Engineer: How does a nanobody grip a site where small nonpolar side chains sit among charged groups and loop backbone? The target is a winged helix DNA-binding protein from Actinomycetes.

Target: MNGLDPILHQPTRLTVLAFLSGCQEAEFSVVRDYCQVSDSVLSKTAASLETVGYLRARKGYVGKRPRTWLSATSPGRAALAAHLAGLQRMAAAAEAAGSAAGPGPEPGSGPGGAEG

Starting nanobody: EVQLVESGGGVVQPGGSLRLSCAASGFTFSSYLMYWYRQAAGIERELIAAIKSSGSTIYVDSVKGRFTISRDNSENTMYLQMNSLRAEDTGLYYCARLYFEGSDDDPDSPPLLSWGQGTLVTVSS

Predicted complex (target, then binder):
Amino acid sequence: MNGLDPILHQPTRLTVLAFLSGCQEAEFSVVRDYCQVSDSVLSKTAASLETVGYLRARKGYVGKRPRTWLSATSPGRAALAAHLAGLQRMAAAAEAAGSAAGPGPEPGSGPGGAEG
Amino acid sequence: EVQLVESGGGVVQPGGSLRLSCAASGFTFSSYLMYWYRQAAGIERELIAAIKSSGSTIYVDSVKGRFTISRDNSENTMYLQMNSLRAEDTGLYYCARLYFEGSDDDPDSPPLLSWGQGTLVTVSS
């Protein structure tokens, strides 16, 4: 896939990284609630992003209860930006190709035509 | 079997340059997203640059403008050209291949990394 990041093809990985890129860090439950996924789906997603170095997890406690905070790394933010730019380029290329092919026949359509 | 072998590390003064190589075998090199990581003493490995199968590149801010990742698919080799080296660039440098056992859009198919053994870069006056 030209210009696209295979890590970010899975929608939950993309959404988690995008949310975290807008924060310094966020508690696991905040990310889970925003992304509307289960604990196990978020845990798996975070582990996947952490494996390549796009996400960092910080463990700690609030009182006696364990807590995890998530953040996007510098390479994670760069990868997201590159992935979004790649999607924009793909959409623009498809629009250009579709415009060159022209609209199909359809009743009531106005006159079509390229100005040359 | 998949092998990744880094080379080109050494001792260099601040402001100097090195070119690292990662020789790949055992897979279709041209089809894979490849990474460079580095590990300073007492710190976890950090991703510093990536190159997609398309040739598109990604850099972290700390190396952007100083490091250039490239690939030569006919030689199954990835490179990291490191210029304007600083003491904080000292560390063990690894190449890695990203792969999936299933589809990359399958939530049950996590990303995996094949690693090289690393090459040491020392930047000291």

Analyst: It has to cover the greasy surface while leaving polar groups with partners. Every structure and change in binding here is predicted, not measured. Each round makes replacements in the template, the best binder so far, and numbering runs sequentially along each chain.

Engineer: How would aspartate 104 to tyrosine, aspartate 108 to leucine and leucine 113 to histidine change engagement?

Analyst: They greatly weaken predicted engagement. In the template's CDR3, Asp104 hydrogen-bonds to target His9 and Arg13, Asp108 pairs with target Lys44, and Leu113 grazes target Thr51 and Val52. The variant cannot be placed reliably, and no single replacement takes the blame.

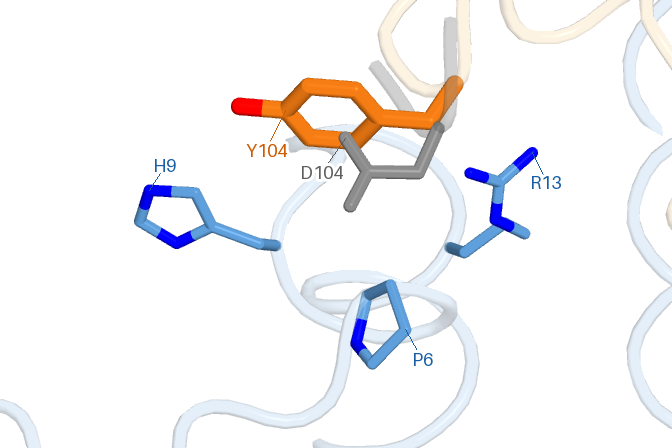
Aspartate 104 (gray) to tyrosine (orange), with target Pro6, His9 and Arg13 in blue. In every panel, a dashed line is a polar contact in that particular model; the text follows the consensus of the predictions, so the two can differ.

Engineer: Does leucine 113 to tyrosine alone weaken or strengthen binding?

Analyst: It weakens predicted binding sharply. No dependable complex emerges, so I can only infer that a ring fits poorly beside target Thr51 and Val52.

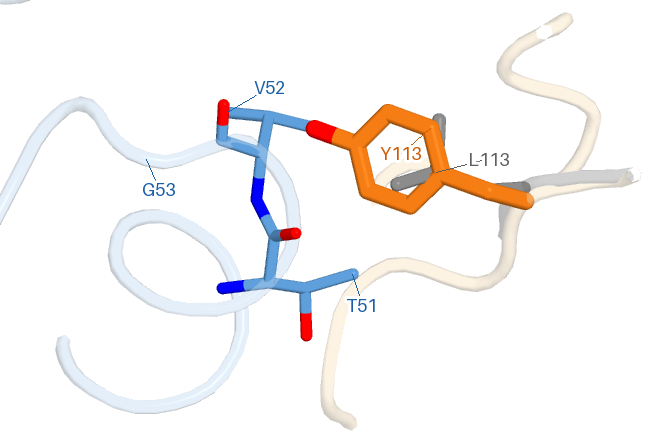
Leucine 113 to tyrosine, overlaid on the template's pose near target Thr51 and Val52.

Engineer: Is the aspartate 105 to asparagine variant a weaker or stronger partner?

Analyst: Neither, by prediction, so the template stays. Both side chains rest against target His9, suggesting the charge is dispensable. Binder Asp104 loses its hydrogen bond to that histidine at no evident cost.

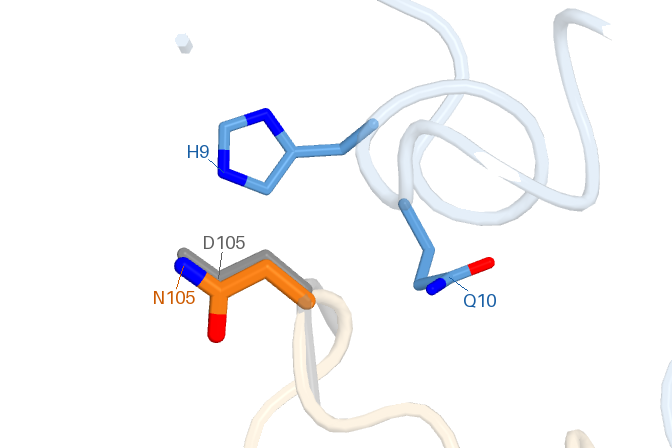
Aspartate 105 to asparagine, beside target His9 and Gln10.

Engineer: How would proline 111 to serine change engagement?

Analyst: Modelled engagement falls steeply. This CDR3 proline sits against target Ile7 and Ser48. The variant's placement is uncertain, but serine plausibly sacrifices both nonpolar contact and loop stiffness.

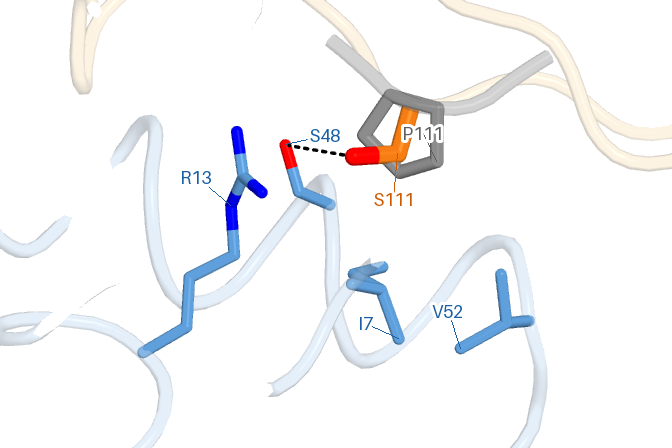
Proline 111 to serine, with target Ile7, Ser48 and Val52.

Engineer: Does serine 54 to arginine in CDR2 weaken or strengthen binding?

Analyst: Neither; predicted binding is steady. Serine skims target Gly3, while arginine lies against target Asn2 and Gly3. The added contact brings no clear benefit, and serine stays.

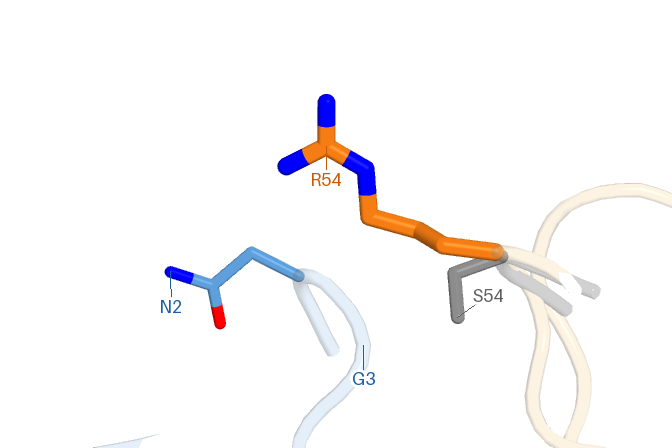
Serine 54 to arginine, beside target Asn2 and Gly3.

Engineer: Is the phenylalanine 100 to tyrosine variant a weaker or stronger partner?

Analyst: Much weaker, the prediction suggests. Phe100 in CDR3 covers target Pro6 and Ile7. The variant has no trustworthy structure, but an added hydroxyl may be costly to bury on that nonpolar patch.

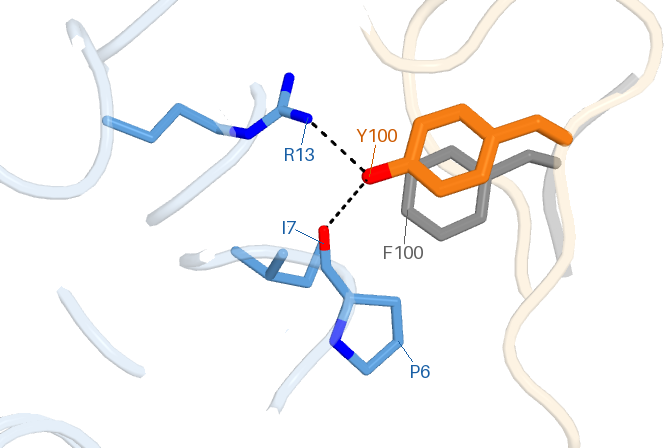
Phenylalanine 100 to tyrosine, with target Pro6, Ile7 and Arg13.

Engineer: How would tyrosine 35 to arginine, aspartate 106 to glutamate and leucine 113 to asparagine change engagement?

Analyst: They weaken computed engagement severely, leaving no reliable arrangement. Tyr35 in CDR1 touches target Val52 and hydrogen-bonds to target Tyr54, while the other two make only glancing contact. Polar groups around target Val52 may be the trouble, though the effects cannot be separated.

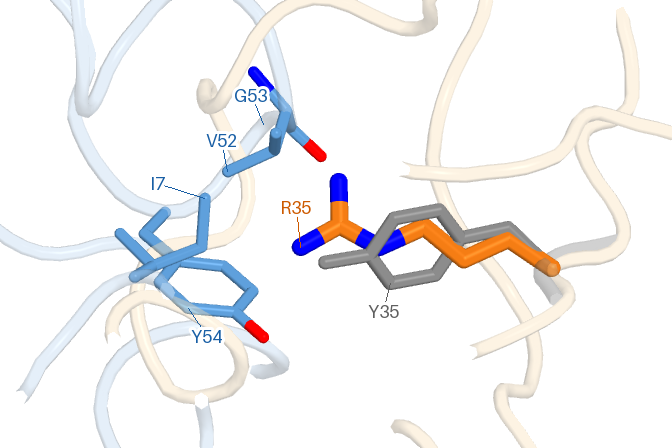
Tyrosine 35 to arginine, overlaid on the template's pose near target Val52 and Tyr54.

Engineer: Does aspartate 106 to tyrosine weaken or strengthen binding?

Analyst: It greatly weakens predicted binding. The aspartate only brushes target Gln10 and Arg13, and the variant cannot be positioned with confidence, so contacts don't explain this.

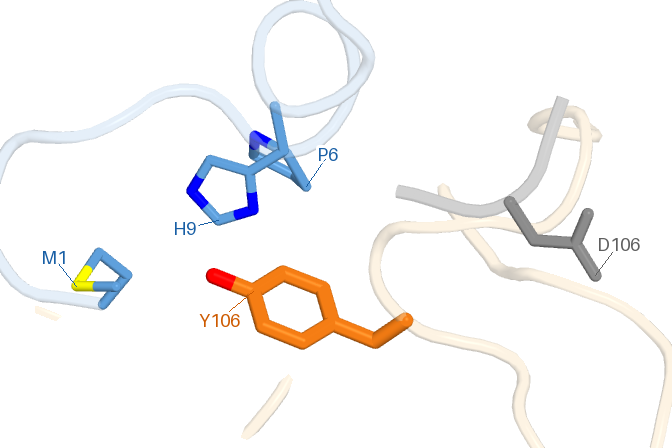
Aspartate 106 to tyrosine, overlaid on the template's pose near target Met1, Pro6 and His9.

Engineer: With phenylalanine 29 to isoleucine, aspartate 105 to asparagine and proline 107 to glutamate, is the binder a weaker or stronger partner?

Analyst: Stronger, by prediction, and all three enter the template. Position 29 in CDR1 has no lasting target contact either way, position 105 leaves target His9, and Glu107 merely grazes target Gln10 and Arg13, whereas proline rests on that glutamine.

Binder Ser109 gains a backbone hydrogen bond to target Arg13, while binder Asp104 loses its hydrogen bonds and Asp108 its salt bridge. CDR3 seems to resettle, but no one replacement earns the credit.

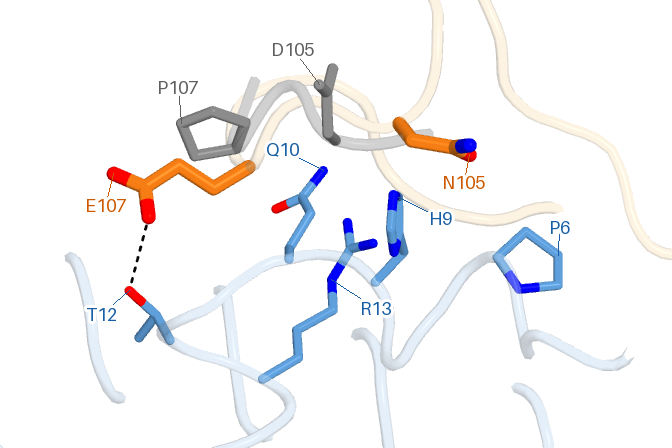
Proline 107 to glutamate and aspartate 105 to asparagine, with target His9, Gln10 and Arg13.

Engineer: How would leucine 33 to isoleucine in CDR1 change engagement?

Analyst: It weakens modelled engagement. Both touch target Pro6, but binder Tyr35 loses its hydrogen bond and packing with target Tyr54. Branching nearer the backbone may disturb that neighbouring tyrosine.

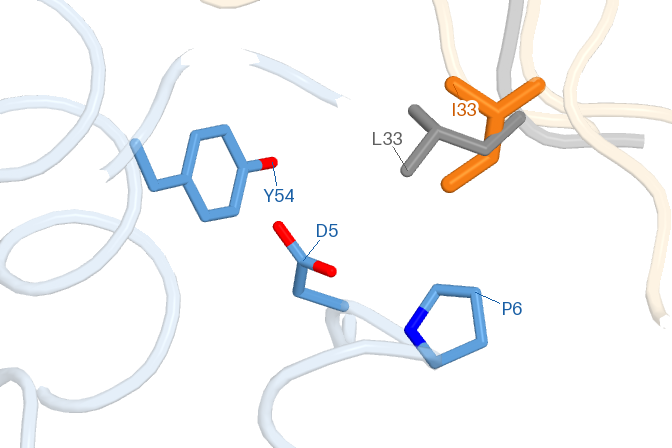
Leucine 33 to isoleucine, with target Asp5, Pro6 and Tyr54.

Engineer: Do leucine 33 to alanine, lysine 52 to tyrosine and asparagine 105 to aspartate weaken or strengthen binding?

Analyst: Neither; predicted binding holds, and the template is unchanged. Lys52 in CDR2 bonds to the backbone of target Gly3, whereas Tyr52 hydrogen-bonds to target Asp5 and Tyr54. Ala33 still meets target Pro6, and position 105 has no stable contact. However, binder Tyr35 lets go of target Tyr54, so gains and losses may cancel.

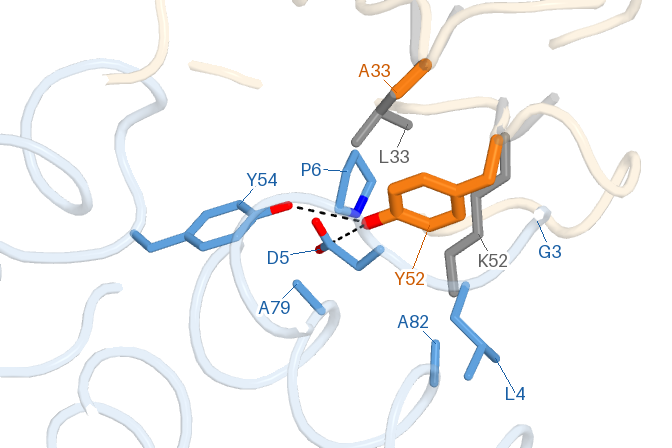
Lysine 52 to tyrosine and leucine 33 to alanine, with target Gly3, Asp5, Pro6 and Tyr54.

Engineer: Does lysine 52 to tyrosine alone make a weaker or stronger partner?

Analyst: A stronger one, as computed, and it becomes the template. The ring lies along target Gly3, Leu4 and Asp5 and hydrogen-bonds to that aspartate. This apparently outweighs losing lysine's backbone bond and binder Ile58's contact with target Ala82. It also suggests that the companion replacements in the previous round mask the benefit.

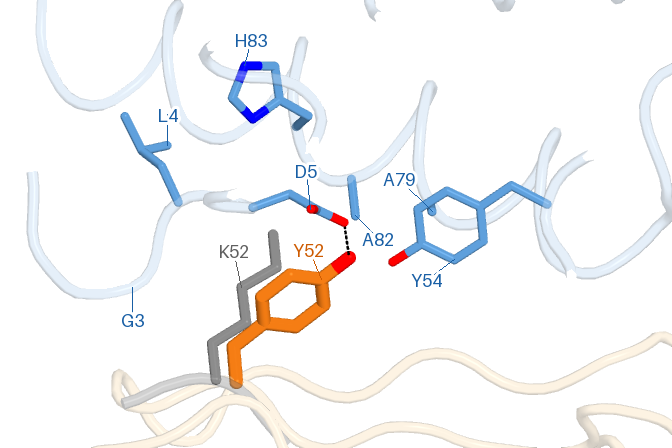
Lysine 52 to tyrosine, with target Gly3, Leu4 and Asp5.

Engineer: How would serine 56 to arginine in CDR2 change engagement?

Analyst: It leaves predicted engagement about the same, so serine remains. Serine scarcely reaches target Arg89. Arginine lies against it, but repulsion between like charges may offset the contact.

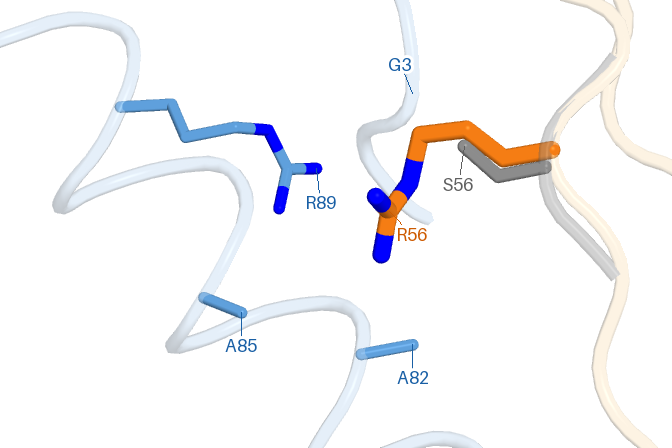
Serine 56 to arginine, with target Ala82, Ala85 and Arg89.

Engineer: Do leucine 33 to alanine, isoleucine 58 to phenylalanine and glutamate 107 to tyrosine weaken or strengthen binding?

Analyst: They weaken expected binding. Phe58 keeps target Ala78 and Ala79 and adds Ala82. In this template, Glu107 touches target Pro6 and His9 and bonds through its backbone to target Arg13; Tyr107 keeps only the histidine. Ala33 retains target Pro6, but binder Tyr35 again slips off target Tyr54. Either loss could matter.

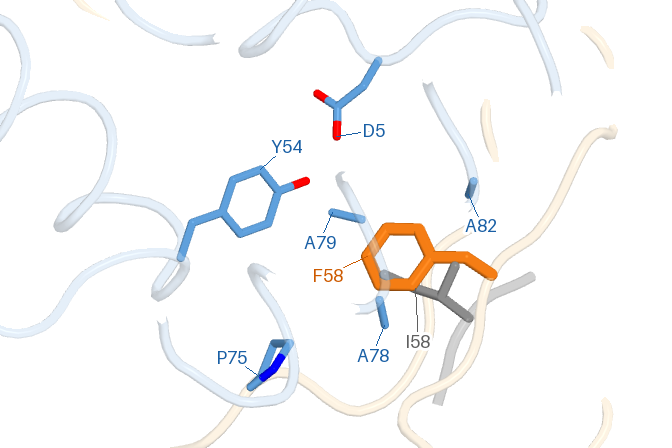
Isoleucine 58 to phenylalanine, with target Ala78, Ala79 and Ala82.

Engineer: Is a variant with tyrosine 52 to phenylalanine, tyrosine 59 to aspartate and aspartate 108 to glutamate a weaker or stronger partner?

Analyst: Weaker, the prediction indicates. Phe52 keeps the ring contacts and adds target Ala82, but cannot hydrogen-bond to target Asp5. Position 59 still skims target Ala78, and position 108 loses its faint contact with target Gln10 and Arg13. The missing hydroxyl is a plausible cause, though it is not isolated.

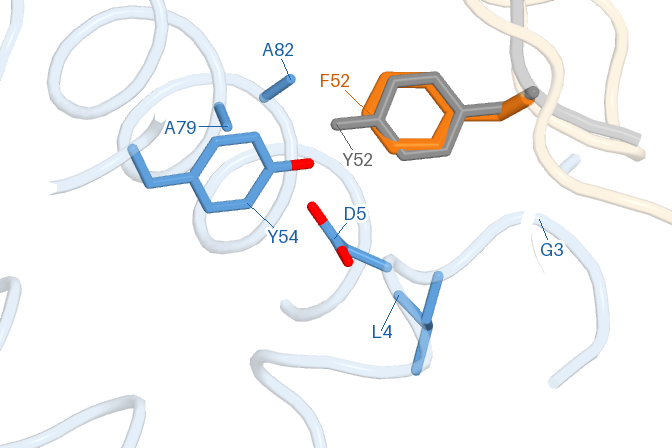
Tyrosine 52 to phenylalanine, with target Gly3, Leu4, Asp5 and Ala82.

Engineer: How would leucine 33 to tyrosine change engagement?

Analyst: It weakens modelled engagement drastically. The ring reaches target Asp5 as well as Pro6, but binder Tyr52 loses its hold on that aspartate, and binder Tyr35 no longer rests on target Tyr54. Every replacement at 33 accompanies that last loss, so leucine's shape probably supports its neighbours.

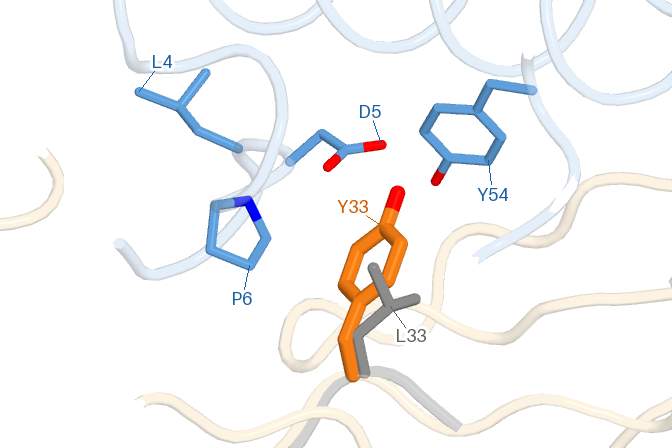
Leucine 33 to tyrosine, with target Asp5, Pro6 and Tyr54.

Engineer: Do tyrosine 35 to serine, tyrosine 52 to histidine and proline 110 to aspartate weaken or strengthen binding?

Analyst: They weaken predicted binding greatly. Ser35 holds neither target Val52 nor Tyr54, His52 touches only target Asp5, without the hydrogen bond, and position 110 remains marginal near target Arg13 and Ser48. Binder Tyr37 and Leu113 also lose packing against target Val52, although binder Pro111 gains it. The damage may well be shared.

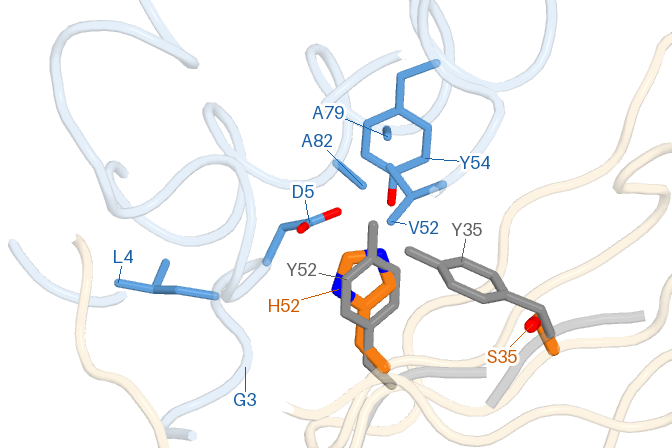
Tyrosine 52 to histidine and tyrosine 35 to serine, with target Asp5, Val52 and Tyr54.

Engineer: Is the glutamate 107 to asparagine variant a weaker or stronger partner?

Analyst: Apparently neither, as modelled, so glutamate stays. Asparagine trades target Pro6 and His9 for Gln10 but keeps the backbone bond to target Arg13. A negative charge therefore seems unnecessary here.

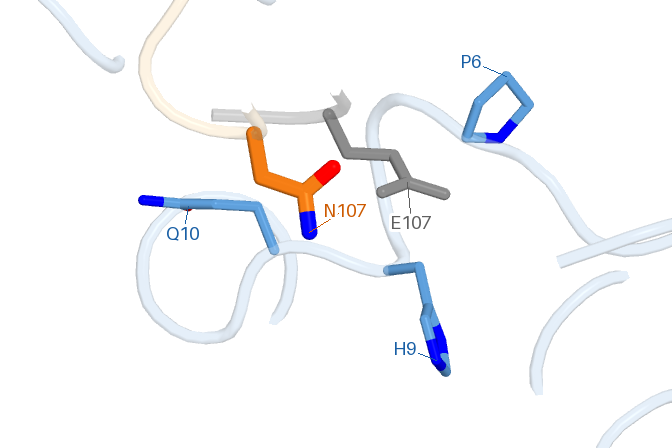
Glutamate 107 to asparagine, with target Pro6, His9 and Gln10.

Engineer: Which design ranks highest overall?

Analyst: The one with phenylalanine 29 to isoleucine, lysine 52 to tyrosine, aspartate 105 to asparagine and proline 107 to glutamate. Its predicted binding is far better than the starting nanobody's, with a confidently modelled interface.

Its sequence: EVQLVESGGGVVQPGGSLRLSCAASGFTISSYLMYWYRQAAGIERELIAAIYSSGSTIYVDSVKGRFTISRDNSENTMYLQMNSLRAEDTGLYYCARLYFEGSDNDEDSPPLLSWGQGTLVTVSS

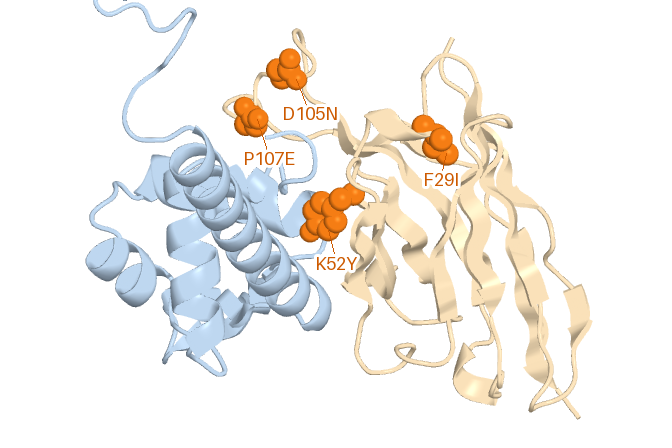
The whole final complex, with the target pale blue, the binder pale orange and side chains that differ from the start as orange spheres.

Engineer: What does this target want from a binder?

Analyst: The predictions favor closely fitted nonpolar side chains, with binder Leu33, Leu98, Phe100 and Pro111 covering target Pro6 and Ile7, and binder Leu113 against target Thr51 and Val52. They favor tyrosine where a ring can both pack and hydrogen-bond: binder Tyr35 with target Tyr54, and binder Tyr52 with target Asp5.

The framework also takes part, though it is never varied. Its Tyr37 bonds to the backbone of target Val52, and its Leu47 and Val60 meet target Pro75. CDR3 holds target Arg13 through the backbone at 107 and 109, with glutamate or asparagine serving at 107.

The predictions argue against reshaping binder Leu33, adding a hydroxyl at 100, putting serine at 111 or placing tyrosine at 106 or 113. Arginine at binder position 54 or 56 adds contact without an expected gain.